# Side-chain replacements in a minibinder against holo-[acyl-carrier-protein] synthase

The target is holo-[acyl-carrier-protein] synthase from Actinomycetota, the enzyme that attaches a phosphopantetheine arm to acyl carrier protein. The site considered here is largely helical, combining a hydrophobic patch with several arginines and a glutamate.

Target sequence: MIIGVGIDVVDIARFEQTLVRTPSLLQRLFTPEEQDLGIASLAARFAAKEALAKSLGAPVGLHWTDARVVTDADGKPSLEIGGTVQSRARDLGVDSFHVSLSHDAGVASAVVIAEG

Starting minibinder, 83 residues: SNLKKEAYNEEPAEIYWKIAEKIIDEYIKEAEKMGLSEEKLKEMRKDMENALDNFEEEAKEEGFRKIFKEFKDDVKLIFKSFF

Modelled complex:
């Protein structure tokens, strides 16, 4: 059963400007494993985290580093969750997520489907 | 001269920066109500004030409406990044 859906779209150049202007955001928004990624990948992962939050009803108190996008050997993305995100998912009866990422034409986008 | 007319034509930059400072203050008040420590509140204000300084420099080149929207988006993200 689909419990929630979230989508987010990010201007990659604009996101880069934000990180240049406020470098501390890199470590607050991303896990150490994510921080060495290129800007298009970071923007897509930011979009995924925003979409994830929306799929869970956009509550307050979700920590950004309690979720990350991981890829398997074939390059297929999935969400690795813990902490505050896992607690919220449990409260809503969500037991799995689907994620899709894309970037093209200077834009990164992500869709997250929460199932329970 | 007509002071009322001149005040009506004041530069939008001053109005935007006064509003920007109020936006920062409102985020800091909200973060305090949400239980952020005094040390984290100082970090948040520092990041938001630096963002304002950067946008002041850029607004001279780019146009205030666009840059003000970017400022608002950035300080919202700064706020959210602490939670």

The binder meets this site through helices 3 and 4. Each design is made from the running best and compared with it. All structures and effects on binding are computational predictions rather than measurements.

## E70D, K80T and S81R

If E70D, K80T and S81R are made together in helix 4, binding is predicted to be far poorer. In the starting binder, Glu70 forms salt bridges with target Arg14 and Arg21, Lys80 pairs with target Glu50, and Ser81 hydrogen-bonds to target Arg28. The variant cannot be placed reliably. Losing the charge at 80 and setting an arginine beside Arg28 are plausible costs, but their effects cannot be separated.

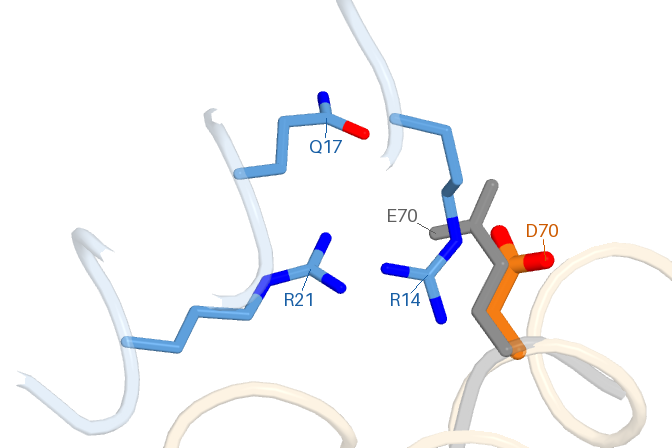
E70D, overlaid on the earlier pose near target Arg14, Gln17 and Arg21, with the old side chain gray, the new one orange and target residues blue. Dashes in these pictures mark polar contacts in a single prediction; only those that persist from model to model count as bonds in the text.

## F55V

Predicted binding after F55V, in helix 3, is about the same. The binder's Phe55 rests against target Arg21, whereas the smaller valine makes no lasting contact. The aromatic ring therefore appears dispensable, and the starting design remains the running best.

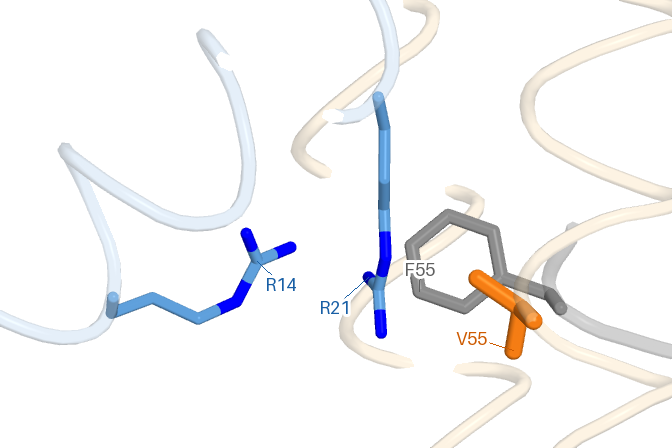
F55V with target Arg14 and Arg21.

## E56K, F68Y and E70D

With E56K in helix 3 and F68Y and E70D in helix 4, the binder's computed affinity holds steady. Positions 56 and 68 have no persistent target contact before or after. Asp70 keeps the glutamate's interactions with target Arg14 but loses the salt bridge to Arg21. The shorter acid seems tolerated, which points to K80T or S81R as the likelier cause of the first design's decline. None of these replacements is kept.

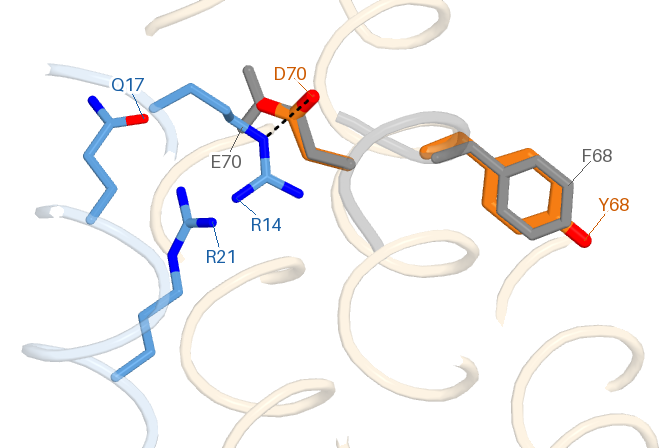
E70D and F68Y with target Arg14, Gln17 and Arg21.

## L77Y

If L77Y is made in helix 4, binding is expected to be far poorer. The binder's Leu77 sits against the hydrophobic patch of target Leu25, Leu29 and Phe46. Tyrosine retains Phe46 and reaches target Thr18 but leaves both leucines, suggesting that its rigid, polar-tipped ring fits the patch badly. New contacts from binder Asp73 to target Arg14 and binder Ser81 to target Leu29 do not compensate.

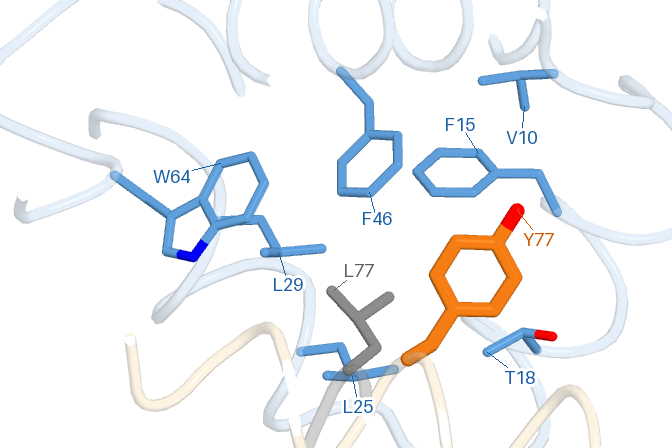
L77Y among target residues including Thr18, Leu25, Leu29 and Phe46.

## L77A

Modelled binding after L77A is far weaker. No dependable pose emerges, but alanine's methyl group is presumably too small to cover the patch that leucine spans. With both a larger and a smaller residue faring badly, the position appears sensitive to size and shape, and the binder keeps Leu77.

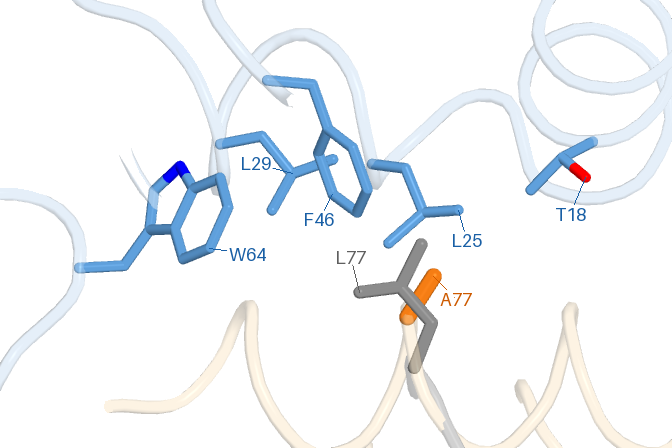
L77A with target Thr18, Leu25, Leu29, Phe46 and Trp64.

## D47S, E70Y and K80M

When the binder is modified through D47S, E70Y and K80M, its predicted affinity falls. Asp47, in helix 3, touches target Thr22, hydrogen-bonds to Ser24 and pairs with Arg28; serine only grazes Ser24. The binder's Tyr70 and Met80 still lie against target Arg14 and Trp64, respectively, but form no salt bridges, and binder Lys40 comes close to the like-charged Arg28. Poorer charge complementarity is a reasonable explanation, although no single replacement can be blamed.

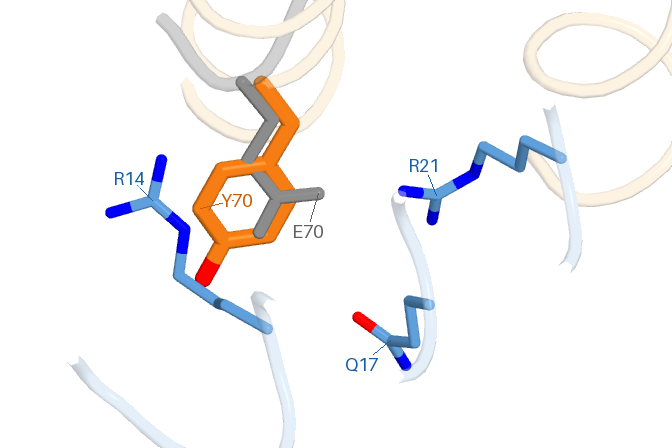
E70Y with target Arg14, Gln17 and Arg21.

## E70R

If E70R is made alone, predicted binding is comparable. The replacement removes the glutamate's salt bridges and puts a positive charge near target Arg21. Binder Asp74 also loses its bridge to target Arg14, while binder Asn54 gains contact with Arg21. These contacts do not explain the neutral outcome, which suggests that an acid at 70 is not essential. The running best is unchanged.

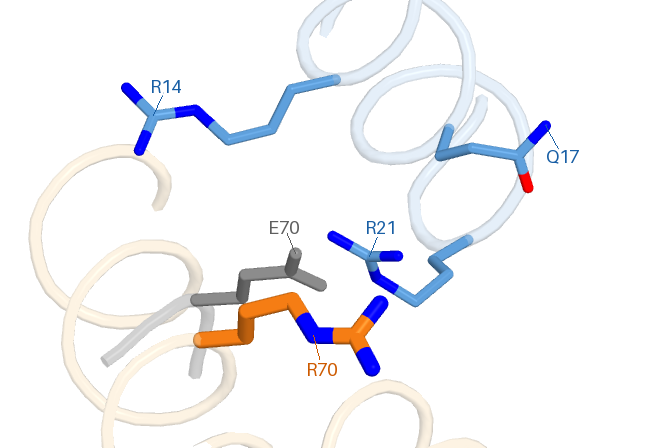
E70R with target Arg14, Gln17 and Arg21.

## K80R

Binding after K80R, in helix 4, is predicted to be stronger. Like lysine, arginine forms a salt bridge with target Glu50 and engages target Trp64 through packing and a backbone hydrogen bond. Since the partners are the same, the reason is uncertain; the broad, flat guanidinium group may meet the carboxylate or the indole ring more favorably. This design becomes the running best.

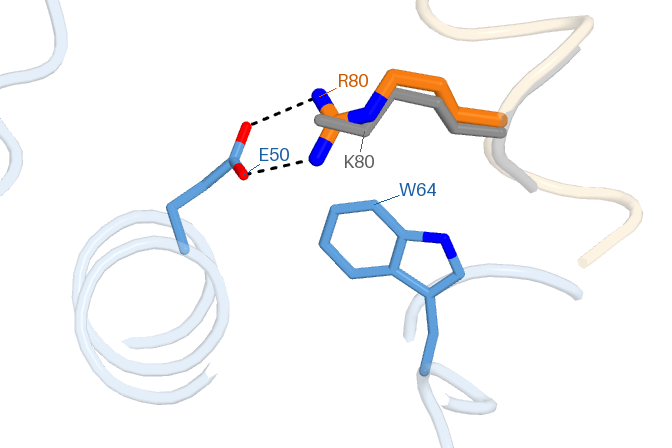
K80R with target Glu50 and Trp64.

## A51L

With A51L added in helix 3, the binder's computed affinity rises sharply. Ala51 has no stable contact with the target, whereas leucine reaches target Arg21. An arginine offers a hydrocarbon stem as well as a charged tip, and the gain plausibly comes from burying more of this side chain. A51L is carried forward with K80R.

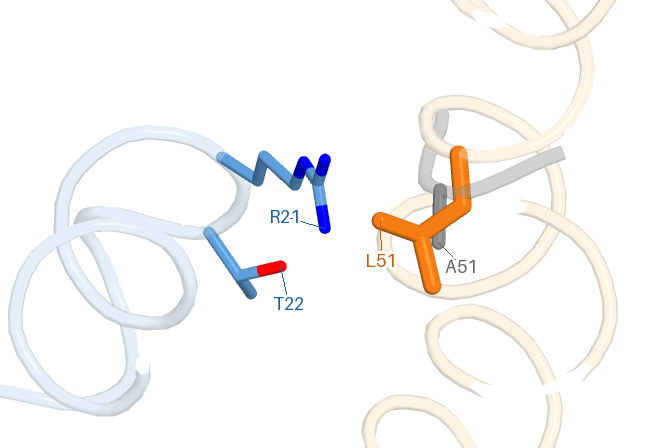
A51L with target Arg21 and Thr22.

## F55V alongside Leu51

If F55V is made in this new background, binding is expected to be comparable. Here the binder's Phe55 has no lasting target contact, while valine lies against target Arg21 and binder Asn54 gains a hydrogen bond to that residue's backbone. The added contacts bring no evident benefit, and the design is set aside.

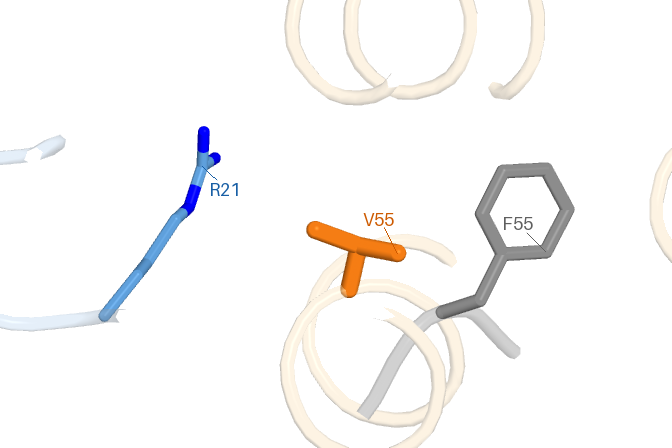
F55V with target Arg21.

## D47K, R80E and F82Y

Predicted binding after D47K, R80E and F82Y is far weaker. In the running best, Asp47 pairs with target Arg28, Arg80 pairs with target Glu50, and Phe82 in helix 4 leans on Arg28. The variant has no trustworthy pose. Both charge reversals would turn attraction into repulsion in the earlier arrangement, a likely cause, while the effect of the added hydroxyl at 82 remains unknown.

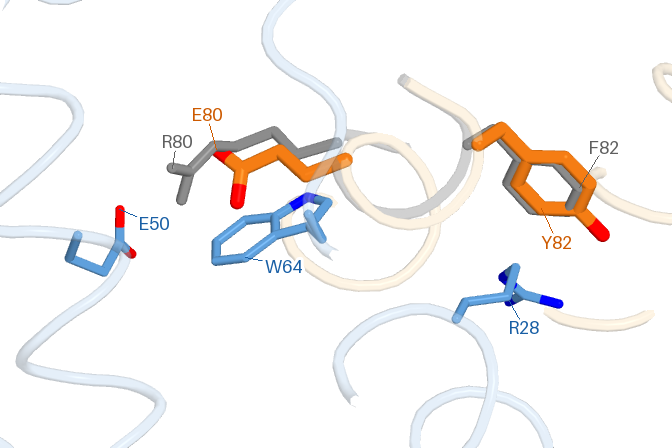
R80E and F82Y, overlaid on the earlier pose, with target Arg28, Glu50 and Trp64.

## N54T, F55V and F64V

When the binder takes N54T and F55V in helix 3 and F64V in helix 4, its modelled affinity rises. None of the three outgoing residues contacts the target consistently. Afterwards, Thr54 brushes target Arg21, Val55 rests against it, and Val64 still has no steady partner. F55V alone is neutral, so the gain seems to need at least one of the other replacements, though the contacts do not show which. All three enter the running best.

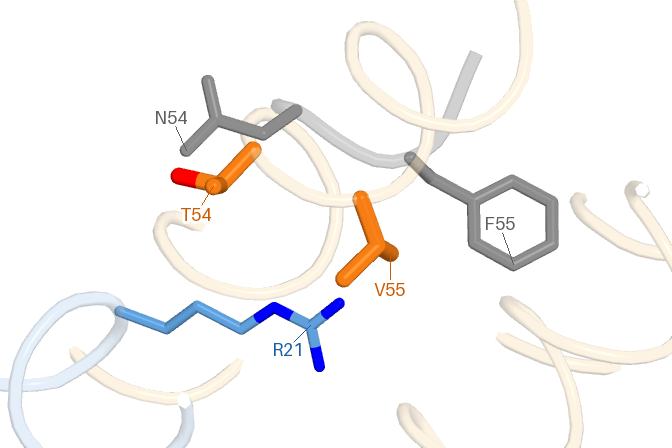
F55V and N54T with target Arg21.

## E70D, L77D and R80P

If E70D, L77D and R80P are made in helix 4, binding is predicted to be far poorer. Without a reliable pose, the explanation rests on chemistry. Aspartate at 77 would bring a charge to the hydrophobic patch, where leucine now also touches target Trp64. Proline at 80 would remove the bridge to target Glu50 and could distort the helix. E70D, tolerated earlier, is the least likely cause.

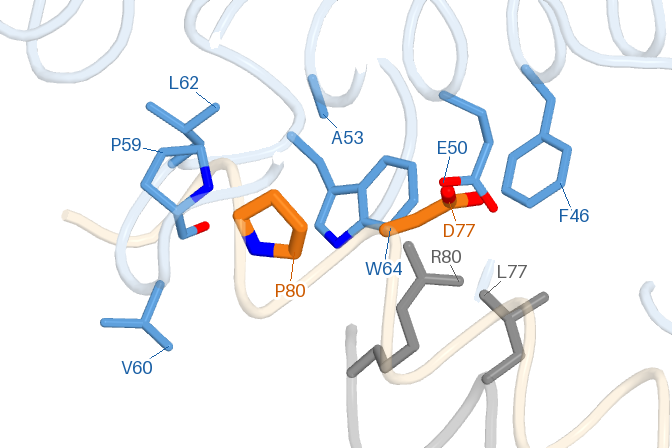
L77D and R80P, overlaid on the earlier pose, with target residues including Phe46, Glu50 and Trp64.

## S81E

Computed binding after S81E, in helix 4, is far weaker. Glutamate exchanges serine's hydrogen bond to target Arg28 for a salt bridge and adds contact with target Leu25. However, binder Asp47 loses contact with target Thr22, and binder Arg80 loses its backbone hydrogen bond with target Trp64. The longer side chain may shift the interface, so that an attractive local pairing costs more than it returns. Ser81 stays.

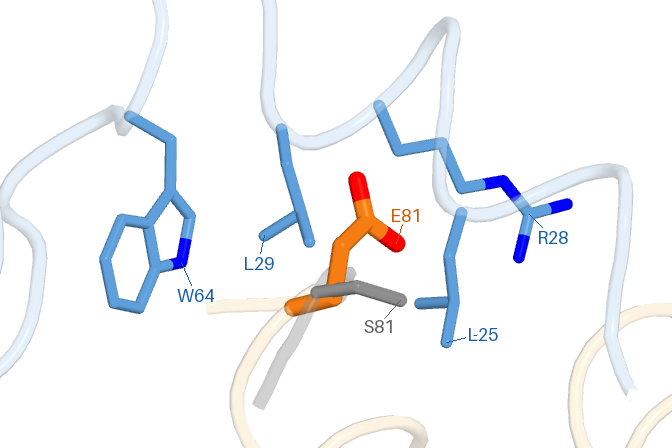
S81E with target Leu25, Arg28, Leu29 and Trp64.

## L51M

With L51M in helix 3, the binder's predicted affinity holds steady. Leucine lies against target Arg21, whereas methionine only skims Arg21 and Thr22. Either hydrophobic side chain seems to serve, perhaps because both reach further than alanine. The running best retains leucine.

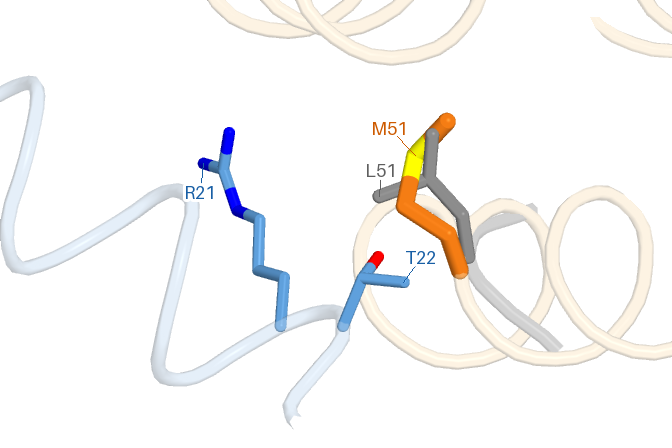
L51M with target Arg21 and Thr22.

## E58Q

If E58Q is made in helix 3, binding is expected to be comparable. The salt bridge from binder Glu58 to target Arg21 becomes a hydrogen bond from the similarly sized amide. A neutral polar partner appears sufficient, possibly because other binder acids lie near that arginine. The replacement is not adopted.

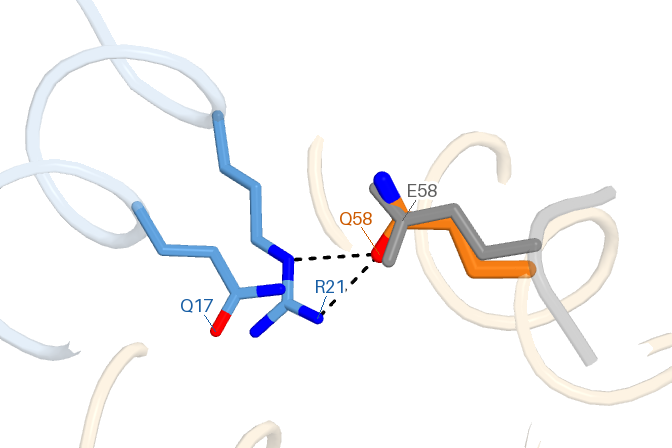
E58Q with target Gln17 and Arg21.

## A51L, N54T, F55V, F64V and K80R combined

The best design overall carries these five replacements. It is predicted to bind far better than the starting design, and its interface is modelled with confidence.

Final sequence: SNLKKEAYNEEPAEIYWKIAEKIIDEYIKEAEKMGLSEEKLKEMRKDMENLLDTVEEEAKEEGVRKIFKEFKDDVKLIFRSFF

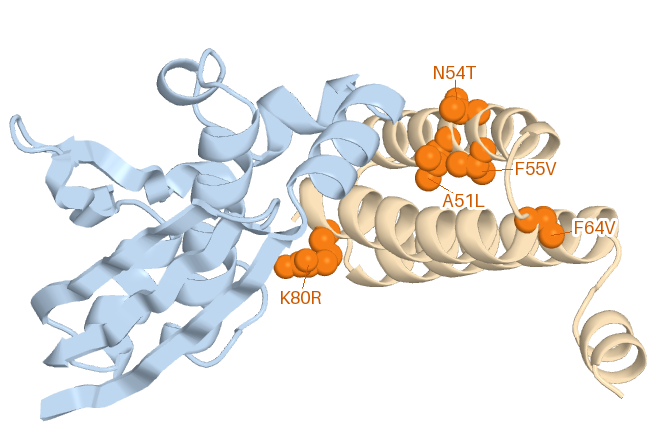
The final complex, with the target pale blue, the binder pale orange and side chains that differ from the start as orange spheres.

The predictions favor a binder with a closely fitted hydrophobic center and complementary charges around it. Leu77 covers target Leu25, Leu29, Phe46 and Trp64, while position 80 prefers arginine to lysine against target Glu50 and Trp64. Around target Arg28, the favored design keeps a small serine at 81, together with Asp47 and Phe82, although the latter two are varied only in combinations. Binder Asp74 bridges target Arg14 and Arg21, and binder Ile78 contacts target Thr22 and Leu25, but neither is tested by replacement.

Target Arg21 appears to reward nonpolar contact from leucine or methionine at binder position 51, and the binder's Thr54, Val55 and Val64 are favored as a group. The acids at 58 and 70 each seem dispensable. The changes to avoid are tyrosine or alanine at 77 and glutamate at 81. On the less direct evidence of combined replacements, the predictions also disfavor a charge at 77, arginine at 81, proline at 80, and loss or reversal of the charges at 47 and 80.